# Side-chain swaps in a nanobody against a halobacterial ester cyclase

The target, an ester cyclase from Halobacteria: MTDTTTRSDGAELAQRLIEEVWSKGQLEVIDEIVSEDYVDYFAGEPNVRGREGLKEYVTETRESFPDFGKDIEGLVVNGDSVALRFTATGTHEGEYGGIEPTGKEISFAGSIFFHIDDGEITATYESADMLGLMEQLDAV

The starting nanobody: DVQLQASGGGSVQAGGSLRLSCVASQNISRFFILGWYRQVPGSQRERVALIFEDKSSYAGSVEGRFTISRDNAKNSIYLQMNNLKPEDSAVYYCRAFRRLSYWGQGTQVTVSS

The two are predicted to dock like this:
């Protein structure tokens, strides 16, 4: 039987990262739920490391899209693993990768797989429709 | 954890040319946007050129004179600068972007009359 406490903790950690950190910009939550040894992988490659790297990543994203948010579309837990699908939304009001603000509202889908250890998120593996995002910004 | 090393700056008379290089510590094919920026002391950093897949865009002040390019095999981004003007004098920075920006340390370009 899977430990109910472990499942609840993992789902709660993932939900807090999405809702409190990404969607509300509450960076202090990172110190509570993310490991010092954390690594985020995007499309299979290391993207950011550690709590400070994640804070920078969230900050830079929300500078480009101040109303950035992710809506969880589905979530599953198995042991120390959590997986979710999301829809991200925002309004392009700040520079993003060199693209000057367009004022456009964007929406794109993605997924994140989480690894949990000792009550903290130690890794996230994300994939997202970046081509769709760039097309919405008329960048391709 | 991407390191970018910019080089190729220097002093040149107006009308001259320079080629800037930026070498990445990781495979540059993984980035969506690669670019060159410049900054004059006391001013904000401004976009000079971007590569977006196979498409390039340029600031109006450099279009027709500057060419951005990439060599994935050498993990390098280039800026060919022709017909240089004194107003092109600045520190030039390369940038790589996937979800987070990585910046080079800059290389000084000085164009004298």

The site combines the target's Phe42–Val48 strand region, a helical face bearing Glu56, Tyr57 and Glu60, the Glu95–Ile99 loop, and a hydrophobic stretch from Met130 to Val140. Numbering runs sequentially along each chain rather than by an antibody scheme. Every structure and outcome here is a computed prediction, untested by experiment. Each step modifies the reference, meaning the best design so far.

## Step 1: I33L/Y102F

The binder's Ile33, in CDR1, rests against target Gly97, Ile99 and Met134, while its Tyr102, in CDR3, hydrogen-bonds to the target's Asn47 backbone. With both swaps introduced, predicted affinity falls sharply. No reliable pose emerges, so either the shifted branch point or the missing hydroxyl could be responsible.

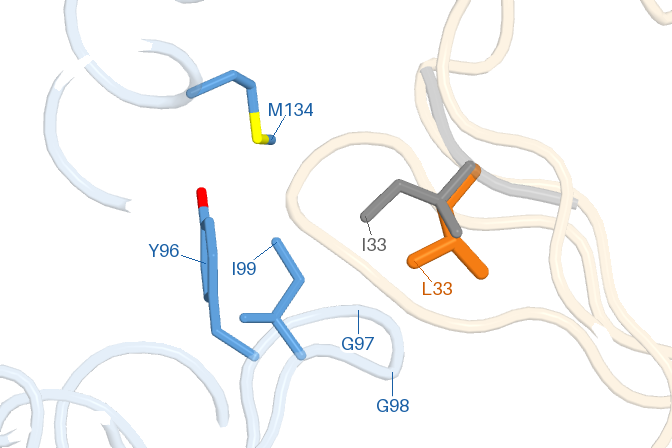
I33L laid onto the earlier pose, with the old side chain gray, the new one orange, and target Tyr96–Ile99 and Met134 blue. Each close-up shows one of several predicted models, with close polar atoms joined by dashes; some don't hold up in repeat predictions, and the text doesn't count them.

## Step 2: R95Y/F97M

In CDR3, Arg95 forms a salt bridge with target Glu95, and Phe97 lies on target Tyr96 and Gly97. What this variant does to modelled binding is reduce it greatly. Its placement is uncertain, but that loop plausibly needs the charge pair, the flat ring, or both.

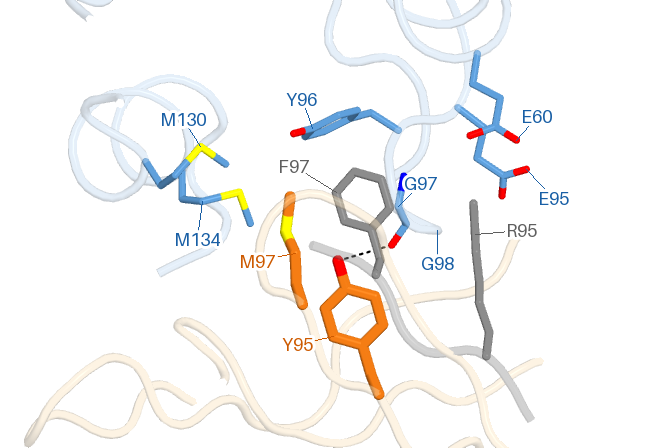
R95Y/F97M beside target Glu60 and Glu95–Gly98.

## Step 3: L100P/S101V

Leu100 of CDR3 leans on target Glu56 and Glu60, and its neighbour Ser101 just grazes the latter. The computed interaction suffers badly, leaving no well-defined complex. Proline restricts the backbone and may, with a β-branched valine next door, distort CDR3.

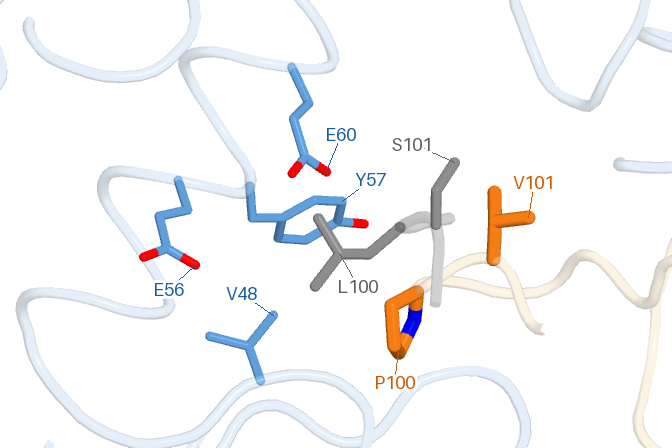
L100P/S101V near target Val48, Glu56, Tyr57 and Glu60.

## Step 4: F32V/I33Y/R98P

Binder Phe32 touches target Phe42 and Met130, and binder Ile33 sits between the target's loop and Met134. Arg98 of CDR3 meets target Phe42 and hydrogen-bonds to the Pro46 backbone. With these swaps in place, expected affinity drops steeply. There is no dependable geometry to tell us which of three substantial changes matters.

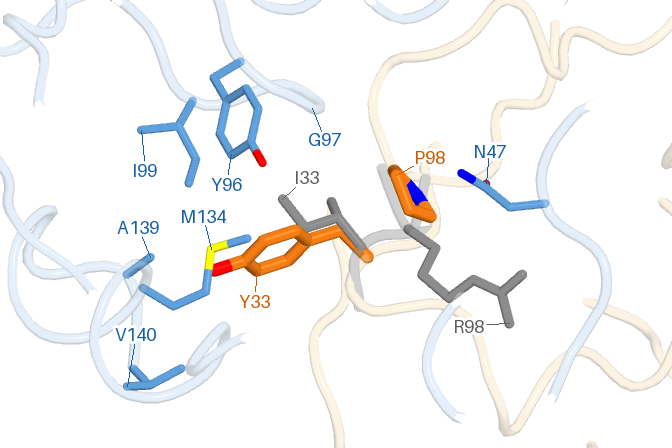
I33Y/R98P laid onto the earlier pose, near target Asn47, Ile99 and Met134.

## Step 5: F97R/R98T

These CDR3 swaps replace the ring on target Tyr96 and Gly97 and the arginine against target Phe42 and Pro46. Their effect is to weaken predicted binding severely. The binder finds no convincing position, perhaps because two adjacent supports go at once.

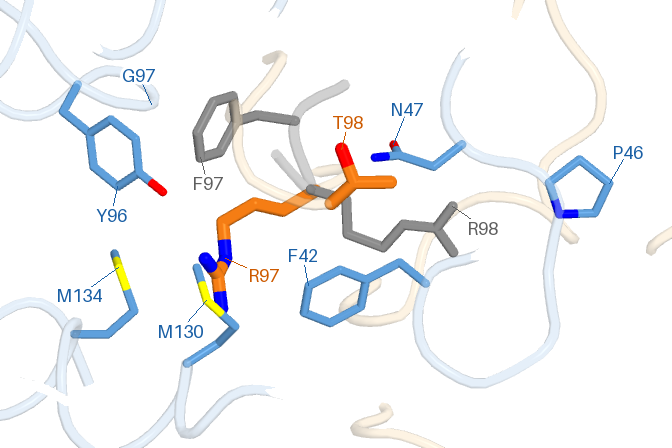
F97R/R98T with target Phe42, Pro46, Tyr96 and Gly97.

## Step 6: I33E/F97W/Y102L

Binder Ile33 and Phe97 both touch target Gly97, while binder Tyr102 bonds to the target's Asn47 backbone. The modelled interaction suffers, and the pose is unresolved. Burying a carboxylate beside target Ile99 and Met134 would probably be costly, and leucine has no hydroxyl to offer.

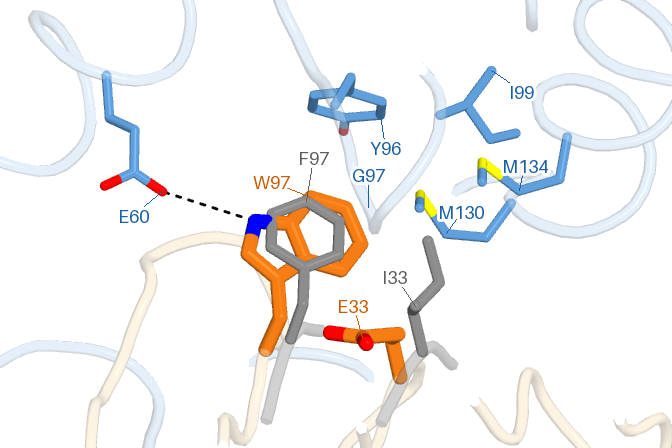
I33E/F97W among target Tyr96, Gly97, Ile99 and Met134.

## Step 7: F32L/L100I

Phe32 of CDR1 contacts target Phe42 and Met130; Leu100 of CDR3 contacts target Glu56 and Glu60. With this pair introduced, predicted affinity rises, and the variant becomes the reference.

Leu32 gives up target Phe42 but keeps Met130 and adds Tyr96 and Met134. Ile100 retains both glutamates and gains target Val48 and Tyr57. Elsewhere, binder Arg99 picks up target Asn47, and binder Phe52 leaves target Ala139. Better hydrophobic fit is the likely explanation, though either swap could supply it.

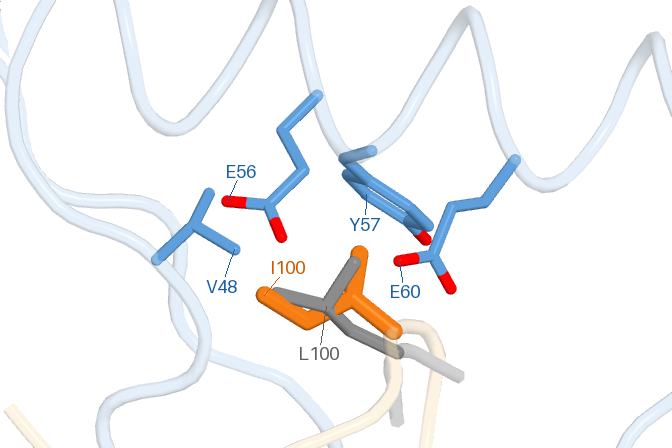
L100I against target Val48, Glu56, Tyr57 and Glu60.

## Step 8: K55F/F97Q

Lys55 of CDR2 lies against target Val140, and Phe97 of CDR3 covers target Tyr96 and Gly97. Relative to the new reference, the variant greatly reduces computed binding. No trustworthy pose results. Polar, flexible glutamine may be a poor substitute for a ring on this loop.

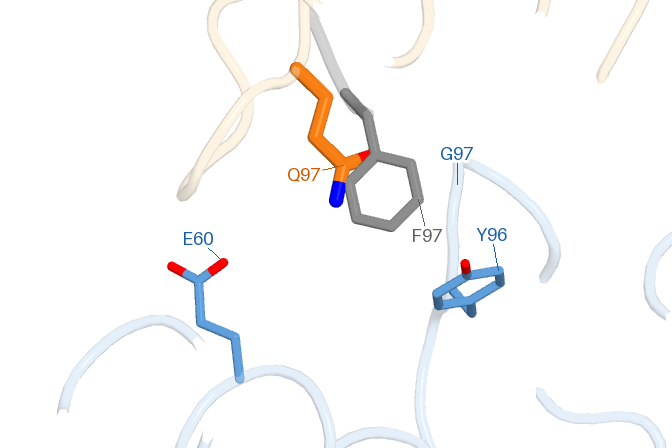
F97Q near target Glu60, Tyr96 and Gly97.

## Step 9: K55L/R99E

Binder Lys55 touches only target Val140, whereas Arg99 of CDR3 reaches target Phe42, Asn47, Tyr57 and Met130. The predicted interaction suffers.

Leu55 keeps Val140. Glu99 hydrogen-bonds to Asn47 and stays on Tyr57, but loses Phe42 and Met130. Binder Ile100 also slips off target Val48, and binder Tyr102 loses its hydrogen bond. An acid may be unwelcome so near target Glu126.

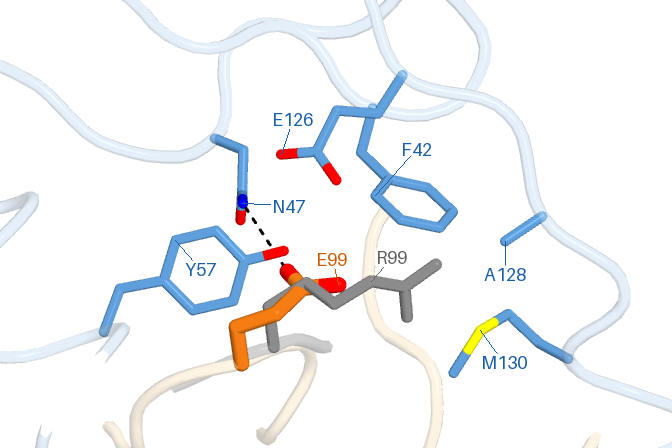
R99E with target Phe42, Asn47, Tyr57, Glu126 and Met130.

## Step 10: R30F/K55Y/R99G

Arg30 of CDR1 rests on target Glu45, binder Lys55 on target Val140, and binder Arg99 among target Phe42, Asn47, Tyr57 and Met130. With all three replaced, predicted affinity rises greatly, and these swaps carry forward in the reference.

Phe30 spreads across target Phe42, Glu45 and Asn47, Tyr55 keeps Val140, and Gly99 merely skims target Tyr57 and Glu60. Possibly the new ring at 30 takes over some of Arg99's packing, while glycine avoids burying a charge and frees the backbone. The individual contributions cannot be separated.

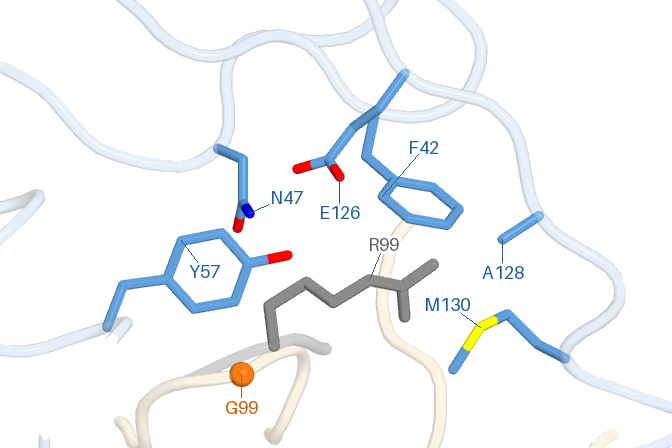
R99G amid target Phe42, Asn47, Tyr57, Glu126 and Met130.

## Step 11: L32T/Y55F/F97Q

Binder Leu32 nestles among target Tyr96, Met130 and Met134; binder Tyr55 and Phe97 cover target Val140 and Tyr96–Gly97, respectively. What these swaps do to expected binding is cut it drastically. The arrangement is uncertain, but two polar replacements probably erode the hydrophobic packing around Tyr96.

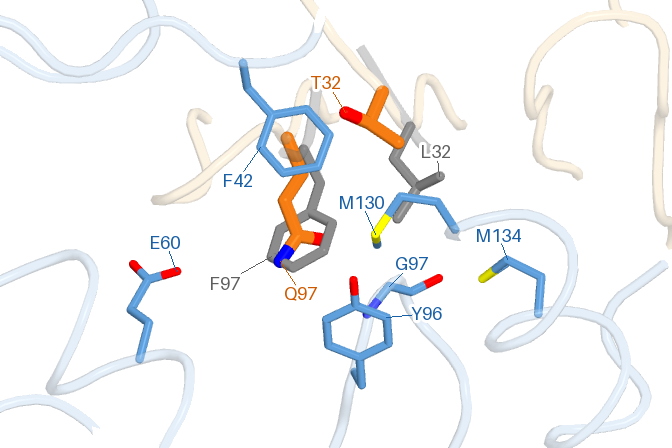
L32T/F97Q around target Tyr96, Gly97, Met130 and Met134.

## Step 12: I33Y/F52S/I100F

Binder Ile33 shares target Met134 with Phe52 of CDR2, which also covers target Leu131 and Val140. Binder Ile100 spans target Val48 and the helical face. The modelled interaction suffers heavily.

Tyr33 keeps its predecessor's partners, Ser52 makes no lasting contact, and Phe100 loses target Glu60. Binder Arg95 and Ser101 gain polar bonds to that glutamate, but binder Phe30 and Leu32 lose target Asn47 and Tyr96, respectively. Removing one ring while adding bulk at two other positions likely unsettles the fit.

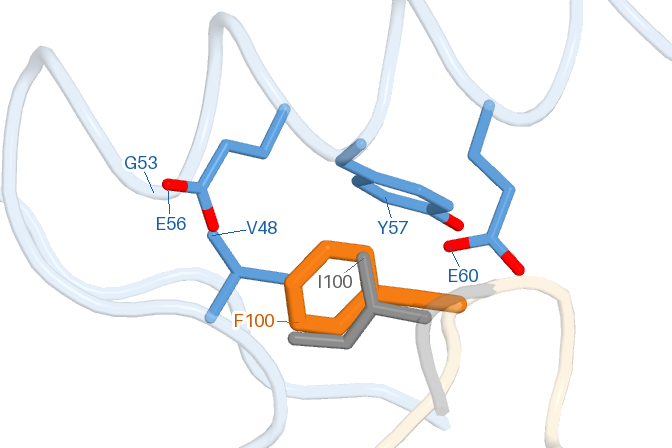
I100F beside target Val48, Glu56, Tyr57 and Glu60.

## Step 13: L32V/I33L/I100V

Binder Leu32 and Ile33 bridge the target's loop and Met134, while binder Ile100 touches target Val48, Glu56, Tyr57 and Glu60. With these swaps introduced, computed affinity falls.

Val32 no longer reaches target Tyr96, although Leu33 now does, and Val100 loses Glu60. The valines may simply be too short.

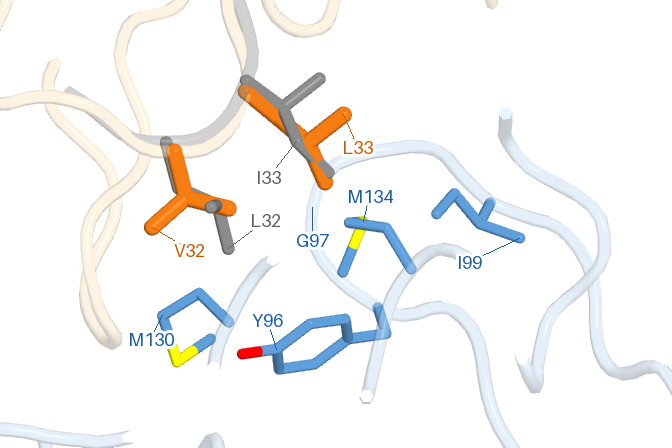
L32V/I33L with target Tyr96, Ile99, Met130 and Met134.

## Step 14: F52I/F97T

Binder Phe52 covers target Leu131, Met134 and Val140, and binder Phe97 lies over target Tyr96 and Gly97. The effect, relative to the reference, is to reduce predicted binding.

Ile52 trades Leu131 for target Ala139, and Thr97 holds only Gly97. Binder Ile33 picks up Tyr96, apparently too little to compensate for two missing rings.

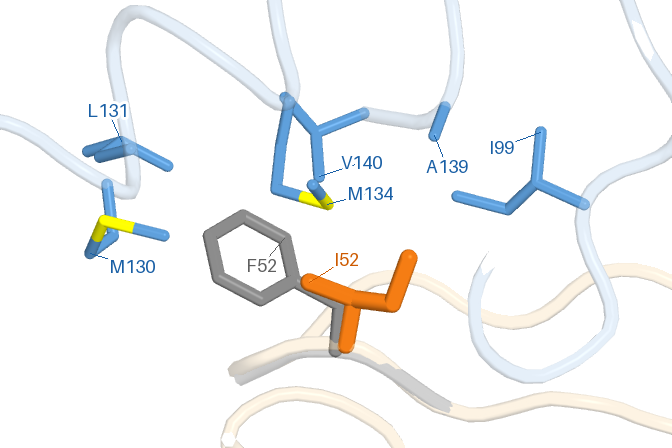
F52I near target Leu131, Met134, Ala139 and Val140.

## Step 15: I33Y/Y55S

Binder Ile33 fits against target Gly97, Ile99 and Met134, and binder Tyr55 against target Val140. The interaction is predicted to suffer greatly, with no clear binding mode. Tyrosine may crowd position 33, although it found room in step 12, and serine offers Val140 little surface.

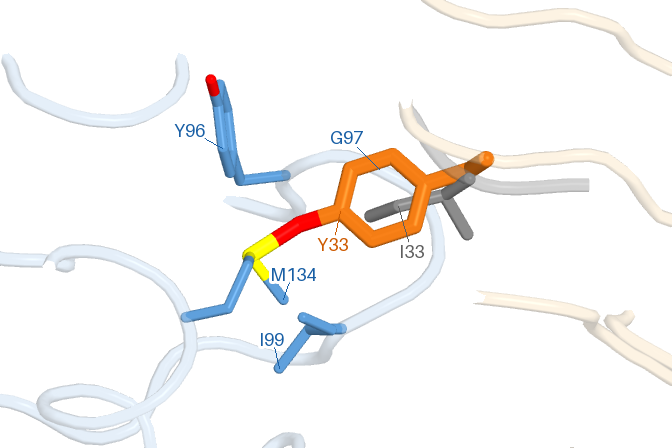
I33Y beside target Tyr96, Gly97, Ile99 and Met134.

## Step 16: F52L/Y55F/F97Y

Binder Phe52 and Tyr55 meet at target Val140, and binder Phe97 sits on the target's loop. With these swaps made, modelled affinity falls a long way. The changes are chemically modest, and without a credible pose the contacts cannot explain so large a loss.

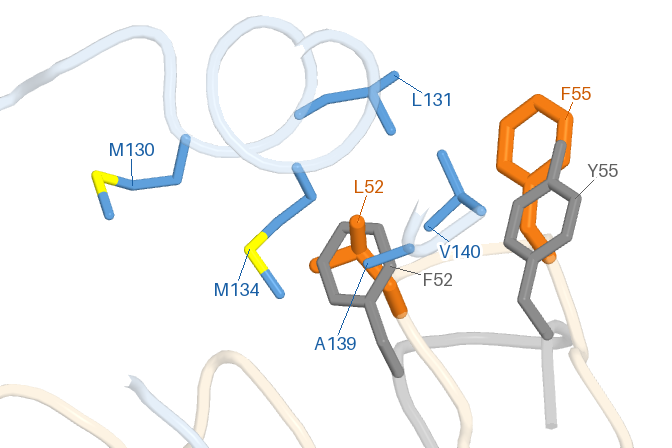
F52L/Y55F with target Leu131, Met134, Ala139 and Val140.

## Step 17: F30H/L50T

Binder Phe30 contacts target Phe42, Glu45 and Asn47, and Leu50 of CDR2 touches target Gly98. What this variant does to predicted binding is essentially nothing, so the reference stays.

His30 keeps only Glu45, now with a hydrogen bond, and Thr50 scarcely reaches the loop. Binder Arg98 gains hydrogen bonds to target Pro46 and Asn47, and binder Arg95 pairs with target Glu60 as binder Ile100 leaves it. New polar bonds may offset the lost packing.

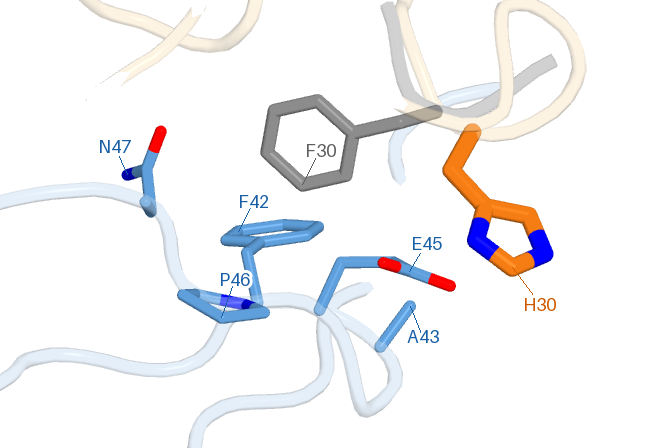
F30H near target Phe42, Glu45 and Asn47.

## The resulting design

The best design is the one from step 10, R30F/F32L/K55Y/R99G/L100I. Its interface is confidently modelled, and it is predicted to bind far better than the starting nanobody.

Its sequence: DVQLQASGGGSVQAGGSLRLSCVASQNISFFLILGWYRQVPGSQRERVALIFEDYSSYAGSVEGRFTISRDNAKNSIYLQMNNLKPEDSAVYYCRAFRGISYWGQGTQVTVSS

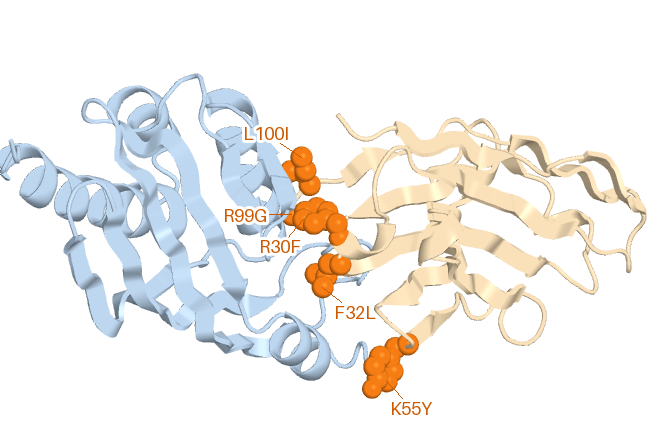
The whole final complex, with the target pale blue, the binder pale orange, and side chains that differ from the start as orange spheres.

## What this target wants

The predictions favor closely fitted hydrophobic side chains: binder Leu32 and Ile33 between the target's loop and methionines, and binder Ile100 against target Val48 and the helical face. They also favor keeping the binder's Phe52 over target Leu131, Met134 and Val140, its Phe97 on target Tyr96 and Gly97, its Arg95 paired with target Glu95, and its Arg98 on target Phe42.

Binder Phe30, Tyr55 and Gly99 are favored as a set. Positions 30 and 50 look more forgiving, since histidine and threonine are tolerated there together.

Every variant that replaces binder Ile33, Phe52 or Phe97 is predicted to bind less well, even when the replacement is conservative. The predictions also discourage proline at 98 or 100, glutamate at 99, and shortening 32 and 100. Since no swap is tested alone, each of these preferences is an inference from combinations.